Q: The target is small ribosomal subunit protein uS9, a component of the ribosome. Its sequence is: MAENQNYGTGRRKSSSARVFIKPGSGKIVINQRELDVYFGRETSRMIVRQPLELVELTDKLDLYVTVKGGGISGQAGAIRHGITRALIEYDETLRPALRAAGFVTRDARRVERKKIGLHKARRRPQYSKR

The starting binder is an antibody Fv: VH: QVQLQESGPGLVKPSETLSLTCTVSGFSVSNADLHWVRQAPGKGLEWLGVINPLEILLYNTPFTSRLTISVDTSKNQFSLKLSSVTAADTAVYYCARADNWYISHWGQGTLVTVSS VL: EIVLTQSPDFQSVTPKEKVTITCRASQSVYENLHWYQQKPDQSPKLLIKHATTLDSGIPSRFSGSGSGTDFTLTINSLEAEDAATYYCQQSDPMILTFGQGTKLEIK

Co-folded model of the target and the binder:
């Protein structure tokens, strides 16, 4: 329990998340606020819950999350990625289901995506819903 | 005013357990990420571990088998125990508070010498 | 583990000069890089958070820049009280690490 086996990091765009998990009742705290307070958007809350719902641990784990950088959709994605990696550390048998759902994102230390040097490229769509 | 103060024995014998307490004021130990960092004489800073408001722990890898961090909410204190010490554990030990991703407040530091 | 390498290890400096200290990360830490000042026999003190943001009460002669793997702390007009050891610290990933330190002394 004092070991470092119940945590994971996540990234999406310029967002970074640290996720700690422990057995509990389904409490999710993000930057010292409850999930429903931190994310006003329903889609962002759903993204965060997805890996827990997939493996049927939503009401069995408590999560402590710190997240920063990027916008709302980037942060939600980073948290989902971090939750997925923490779940795999918690129970490696969860990896196949999490991978099949597409939640296992490779951790490439990427440079910011190159923007095309044209002015119209500044209007390209966001990665998430608005 | 946020303050942190380390206390404990300044001399510990090899193979015994190093035990320190951090007394905090100006905030509750249940409301912040609480860290231990040490600095061997003439050397740099070495992060030891953290306990968060949910009492979830993360230890630096070399210390996972020897380090225990705990909190006592009623006394507004948190503690460090490092077992099986050697001369290599001689250092100034700091308790610290972090605000999210950076350490915002440091204790005064206390020198612990491991010697026969 | 992310290794932070500072340069130089030591620098003897003259008051009012511009001083530049670098911190290089072994892999990208994005903007998750923070700077501390430690004077002799004192605790470290936060100077700069998130690569570029001065902490409250820090003189404007201090500035930080960089992202990814290469970071710089600059003191634009050194004062005698700035003689200290400076550390960078990363917080991405979960295990924190510090650079080895850069000691500044006054000539």
């Amino acid at each position: 329990m004092a070991e470092n086996q119940n945590y994971g990091t996540g990234r999406r765009k310029s967002s970074s998340a640290r996720v700690f998990i422990k057995p509990g009742s389904g409490k999710i705290v993000i930057n010292q606020r409850e999930l429903d307070v931190y994310f006003g958007r329903e889609t962002s809350r759903m993204i965060v819950r997805q890996p827990l719902e997939l493996v049927e641990l939503t009401d069995k784990l408590d999560l402590y999350v710190t997240v920063k950088g990027g916008g709302i959709s980037g942060q939600a994605g980073a948290i989902r990625h971090g939750i997925t990696r923490a779940l795999i550390e918690y129970d490696e048998t969860l990896r196949p289901a999490l991978r099949a759902a597409g939640f296992v994102t490779r951790d490439a230390r990427r440079v910011e995506r190159k923007k095309i040097g044209l002015h119209k490229a500044r209007r390209r769509p966001q990665y998430s819903k608005r | 005013q946020v303050q942190l103060q380390e206390s404990g024995p300044g001399l510990v014998k090899p193979s015994e357990t190093l035990s320190l307490t951090c007394t905090v004021s100006g905030f509750s130990v249940s409301n912040a990420d609480l860290h231990w960092v040490r600095q061997a004489p003439g050397k740099g800073l070495e992060w030891l571990g953290v306990i968060n408001p949910l009492e979830i722990l993360l230890y630096n890898t070399p210390f996972t088998s020897r380090l225990t961090i705990s909190v006592d909410t009623s006394k507004n204190q948190f503690s460090l125990k490092l077992s099986s010490v050697t001369a290599a554990d001689t250092a100034v030990y700091y308790c610290a508070r972090a605000d999210n991703w950076y350490i915002s407040h440091w204790g005064q530091g206390t020198l612990v010498t491991v010697s026969s | 583990e992310i290794v932070l390498t500072q340069s130089p290890d030591f620098q003897s400096v003259t008051p009012k000069e511009k001083v530049t200290i670098t911190c290089r990360a072994s892999q990208s830490v994005y903007e998750n890089l923070h700077w501390y000042q430690q004077k002799p026999d004192q605790s470290p003190k936060l100077l700069i958070k998130h690569a570029t943001t001065l902490d409250s009460g820090i003189p404007s002669r201090f500035s930080g820049s960089g992202s990814g793997t290469d970071f710089t702390l600059t003191i634009n007009s050194l004062e005698a009280e700035d003689a200290a050891t400076y550390y960078c610290q990363q917080s991405d990933p979960m295990i924190l690490t510090f650079g080895q330190g850069t000691k500044l002394e006054i000539k």

Where on the target does it sit?

A: It covers a stretch of beta strands and the loops beside them, a surface that mixes aromatic side chains with arginines and lysines. All structures and outcomes here are predictions, and none rests on a binding measurement. Binder residues are marked VH or VL and numbered sequentially along each chain.

Q: What happens with VH Leu58Phe and VL Asn32Leu together?

A: In the starting design, our initial reference, VH Leu58 rests against target Asn4, Tyr7 and Phe20, and VL Asn32 hydrogen-bonds to target Lys68. The variant comes out behind in the prediction. It has no reliable placement on the target, so its contacts are unknown. A leucine side chain cannot keep the bond to Lys68, and phenylalanine may crowd its neighbours, but either mutation could be responsible.

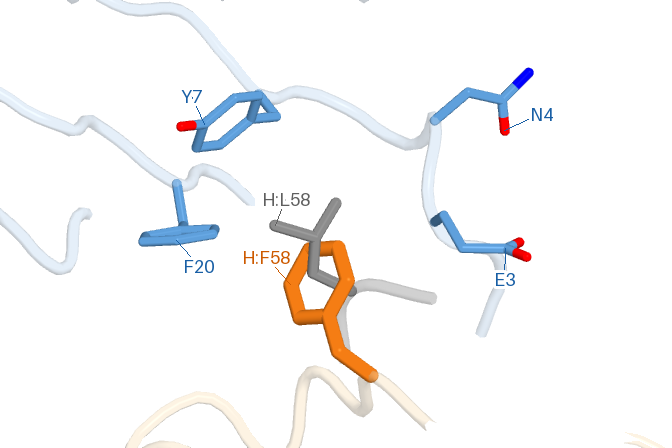
VH Leu58Phe near target Asn4, Tyr7 and Phe20, with the old side chain gray, the new one orange and target residues blue. Throughout, dashed lines are the polar contacts of just the one model drawn; the description keeps to bonds found in a majority of the models.

Q: And VL Asn32Tyr alone?

A: This replaces the same hydrogen-bond partner of target Lys68. By the model, the variant is less likely to bind, and its pose is uncertain. Leucine and tyrosine are both bulkier than asparagine, so the results suggest that a compact polar group suits this spot.

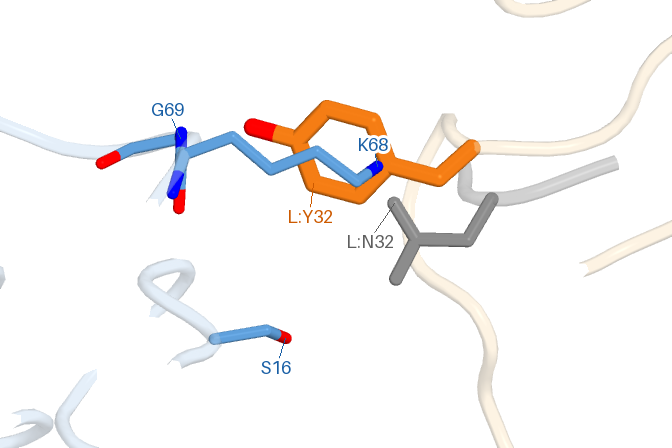
VL Asn32Tyr laid onto the reference pose, near target Ser16, Lys68 and Gly69.

Q: What about VH Trp101Gln with VL Ser28Trp?

A: VH Trp101, in CDR-H3, lies across target Ser16, Ala17, Arg18, Val67 and Lys68, while VL Ser28 has no lasting contact. The pair underperforms in silico and yields no dependable pose. Losing the broad indole ring is a plausible cause, though the tryptophan added to VL may also contribute.

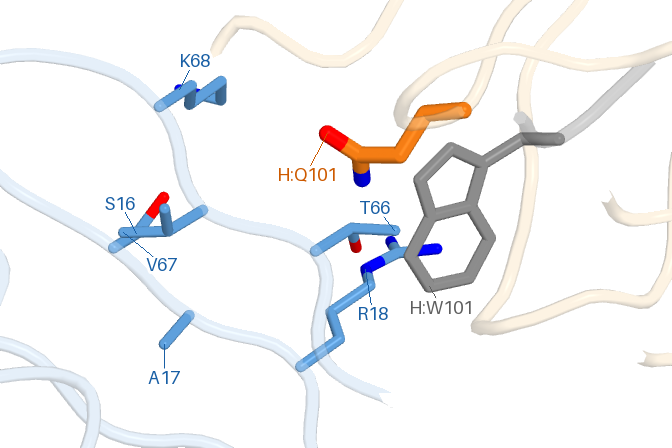
VH Trp101Gln beside target Ser16 to Arg18 and Thr66 to Lys68.

Q: How does VL Asp92Val fare?

A: VL Asp92, in CDR-L3, forms a salt bridge with target Arg11. With valine, the design falls behind in the prediction. Its contacts cannot be read with confidence, but an uncharged side chain cannot pair with arginine, which probably explains the loss.

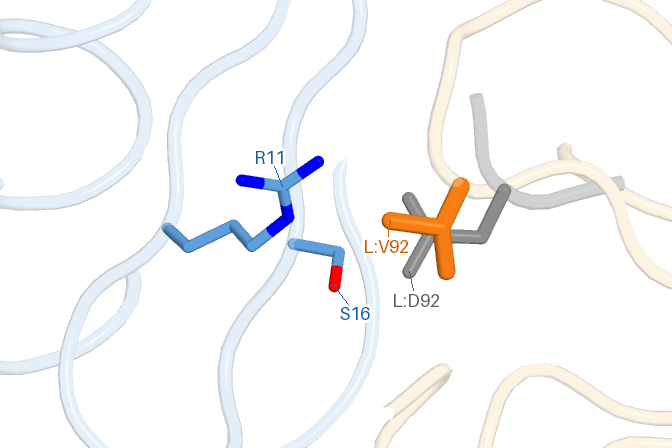
VL Asp92Val with target Arg11 and Ser16.

Q: What does VH Leu57Thr do?

A: VH Leu57, in CDR-H2, leans on target Ala2, near the N-terminus. This variant comes out ahead in the prediction and becomes the reference. The threonine only grazes target Glu3 and Asn4. A small polar residue may suit those neighbours better, although such faint contacts explain little.

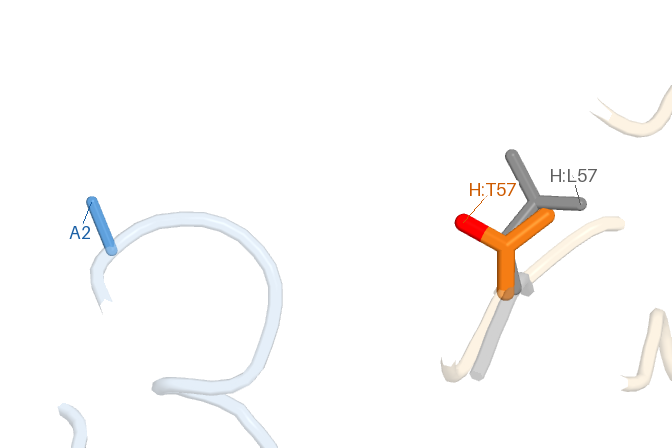
VH Leu57Thr next to target Ala2.

Q: What about VH Pro53Tyr plus VH Leu54Tyr?

A: Both original residues press against target Tyr64, and VH Leu54 also makes a backbone hydrogen bond with target Lys22. The variant is far less likely to bind, by the model. No trustworthy pose emerges. The large rings may not fit around Tyr64, and removing proline may reshape the loop, but the effects cannot be separated.

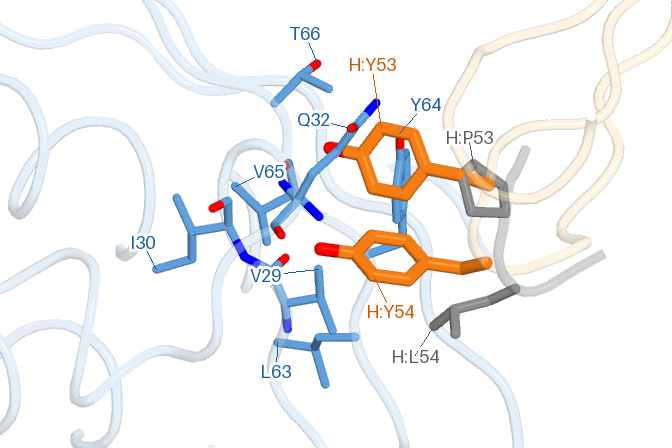
VH Pro53Tyr and Leu54Tyr laid onto the reference pose, near target Val29, Gln32, Tyr64 and Thr66.

Q: How do VL Pro93Arg and VL Met94Phe do together?

A: In the reference, VL Pro93 brushes target Tyr7 and Arg18, and VL Met94 sits against Tyr7. The variant outperforms the reference in silico, so both mutations are carried forward. VL Phe94 nestles against target Tyr7, Arg18 and Phe20 and makes a backbone hydrogen bond with Tyr7, while VL Arg93 just reaches Tyr7 and Thr9. A ring plausibly suits this patch of aromatics and a flat arginine group, but the gain belongs to the pair.

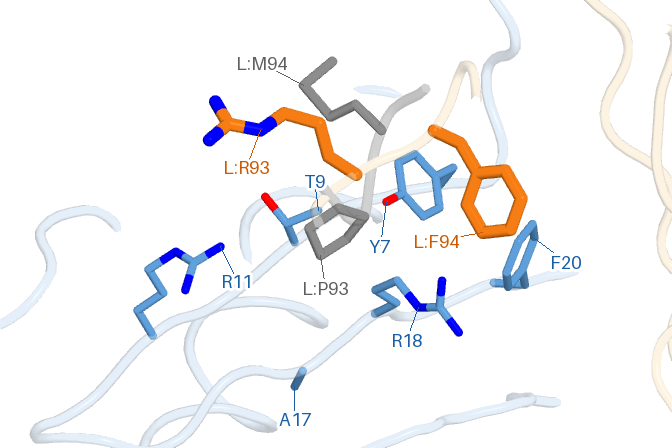
VL Pro93Arg and Met94Phe among target Tyr7, Thr9, Arg18 and Phe20.

Q: And VH Ala98Glu?

A: VH Ala98, in CDR-H3, has no consistent contact with the target. Glutamate makes the design more likely to bind, by the model, and this becomes the reference. VH Glu98 forms a salt bridge with target Arg18, and VH Trp101 gains a hydrogen bond to target Thr66. Meanwhile VH Asn100 loses its backbone bond with Arg18, and VH Leu54 and Trp101 lose contact with target Val29 and Val67, respectively. The new charge pair appears to outweigh those losses.

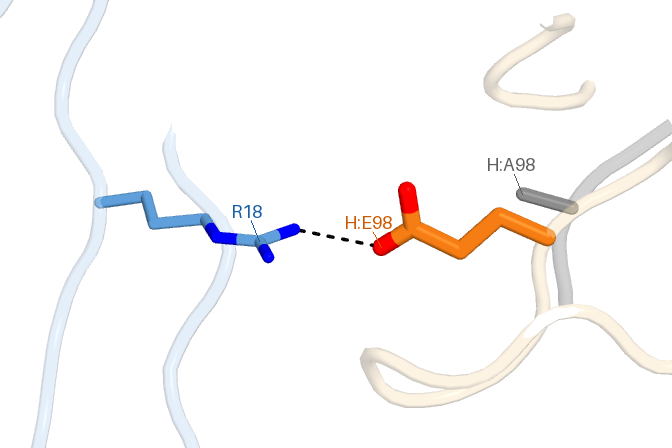
VH Ala98Glu with target Arg18.

Q: What comes of VH Asn31Arg with VL Arg93Gly?

A: VH Asn31, in CDR-H1, has a backbone hydrogen bond with target Gln32, and VL Arg93 skims target Tyr7 and Thr9. The prediction is about level, so the reference stays. VH Arg31 now hardly meets Gln32, whereas VL Gly93 makes a backbone bond with target Arg18. VL Phe94 trades its bond with Tyr7 for contact with target Gly8 and Thr9, and VH Leu58 settles against Tyr7. These shifts may cancel, and the arginine at VL 93 seems dispensable.

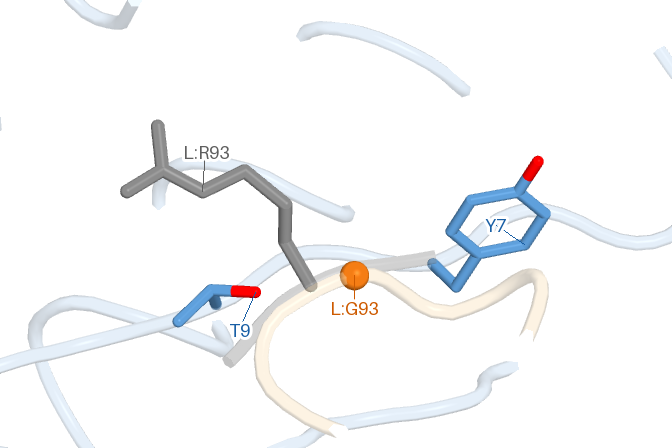
VL Arg93Gly near target Tyr7 and Thr9.

Q: How about VH Leu54Val?

A: VH Leu54 lies against target Tyr64 and has the backbone bond with target Lys22. Valine underperforms in silico. It keeps both interactions, and VH Leu58 gains contact with target Tyr7, but VH Asp33 no longer packs against Tyr64. Perhaps the shorter, beta-branched side chain disturbs the fit around that ring. Taken with the double tyrosine variant, this suggests that leucine's size and shape suit the position.

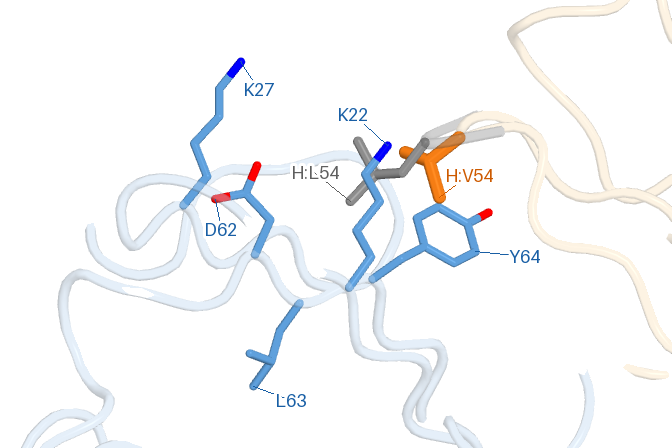
VH Leu54Val with target Lys22, Asp62 and Tyr64.

Q: What if VH Asn31Arg is paired with VH Asn100Asp?

A: VH Asn31 has its backbone bond with target Gln32, and VH Asn100 only lightly contacts target Lys68. The variant comes out roughly even in the prediction and is not kept. Both contacts persist, VH Tyr59 gains a backbone bond with target Asn4, and VL His50 loses its contact with Lys68. The aspartate forms no salt bridge with that lysine, which may be why the added charge brings no evident benefit.

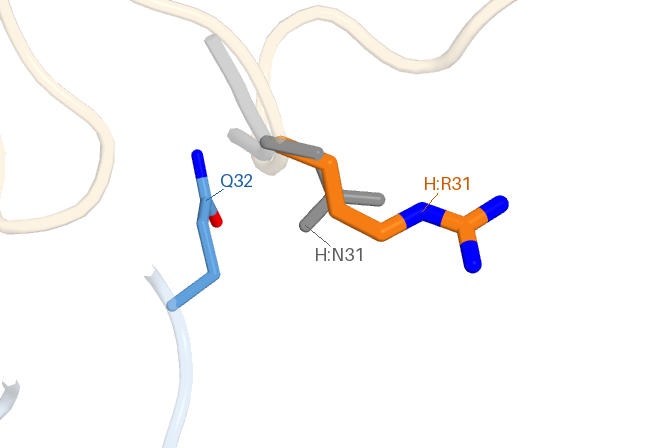
VH Asn31Arg beside target Gln32.

Q: And VL Glu31Asp?

A: VL Glu31, in CDR-L1, forms a salt bridge with target Lys68. The variant is about as likely to bind, by the model, and glutamate stays. Aspartate makes the same bridge, so charge seems to matter more than length here.

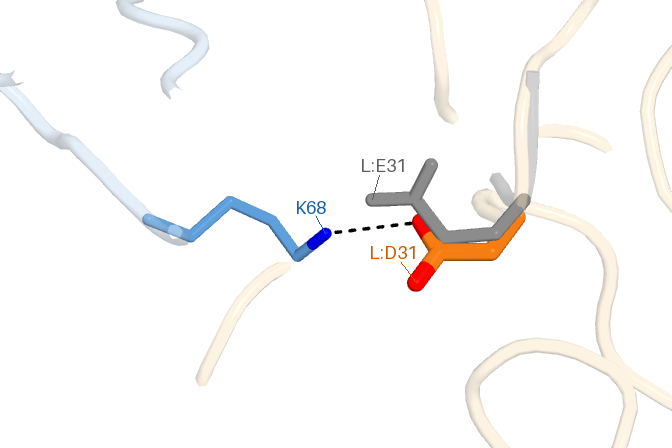
VL Glu31Asp with target Lys68.

Q: What does VH Asn31Arg do by itself?

A: The original contact is again the backbone bond with target Gln32. In silico the variant performs on a par with the reference, which is unchanged. Arginine keeps the bond, and VH Leu58 picks up contact with target Tyr7. A main-chain interaction can be indifferent to the side chain, which fits the level results of all the variants carrying this mutation.

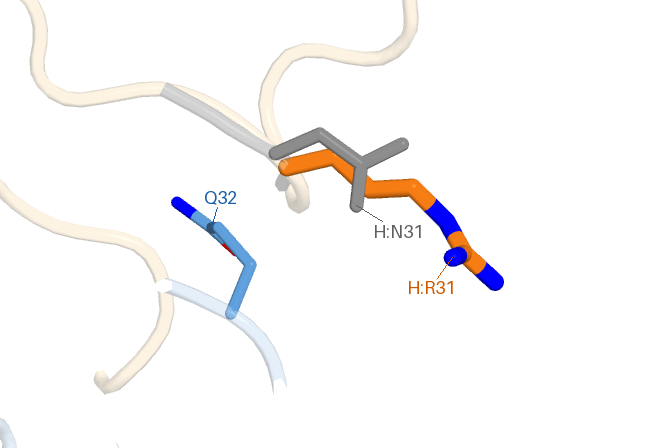
VH Asn31Arg and target Gln32.

Q: How does VL Phe94Tyr compare?

A: VL Phe94 contacts target Tyr7, Arg18 and Phe20 and has a backbone bond with Tyr7. The prediction puts the two designs about level, and phenylalanine stays. Tyrosine reproduces those interactions, suggesting that the ring does the work and the hydroxyl is simply tolerated.

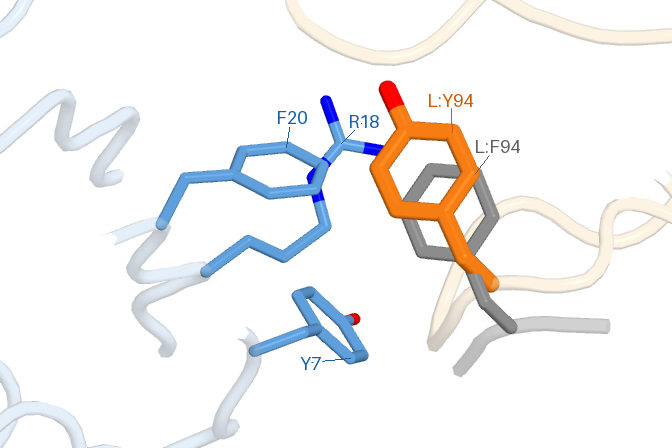
VL Phe94Tyr among target Tyr7, Arg18 and Phe20.

Q: Which design ranks best overall?

A: The one carrying VH Leu57Thr, VH Ala98Glu, VL Pro93Arg and VL Met94Phe. It comes out far ahead of the start in the prediction, with a confidently modelled interface. Its sequence is: VH: QVQLQESGPGLVKPSETLSLTCTVSGFSVSNADLHWVRQAPGKGLEWLGVINPLEITLYNTPFTSRLTISVDTSKNQFSLKLSSVTAADTAVYYCAREDNWYISHWGQGTLVTVSS VL: EIVLTQSPDFQSVTPKEKVTITCRASQSVYENLHWYQQKPDQSPKLLIKHATTLDSGIPSRFSGSGSGTDFTLTINSLEAEDAATYYCQQSDRFILTFGQGTKLEIK

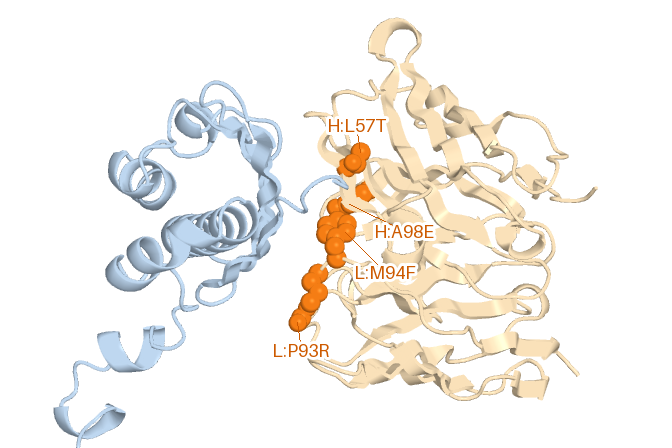
The whole final complex, with the target pale blue, the binder pale orange and side chains that differ from the start as orange spheres.

Q: What does this target want from a binder?

A: The predictions favor acidic partners for its basic residues: VH Glu98 for target Arg18, VL Asp92 for target Arg11, and either acid at VL 31 for target Lys68, with the compact VL Asn32 alongside.

They also favor well-fitted packing. That means tryptophan at VH 101 across the strands, phenylalanine or tyrosine at VL 94 against target Tyr7, Arg18 and Phe20, and VH Pro53 and Leu54 against target Tyr64. At the edge, threonine is preferred to leucine at VH 57, while VH 31 and VL 93 appear tolerant.

The predictions argue against bulky residues at VL 32, valine at VL 92 or VH 54, and paired tyrosines at VH 53 and 54. Giving up the ring at VH 101 also looks risky, though that evidence comes from a double mutation.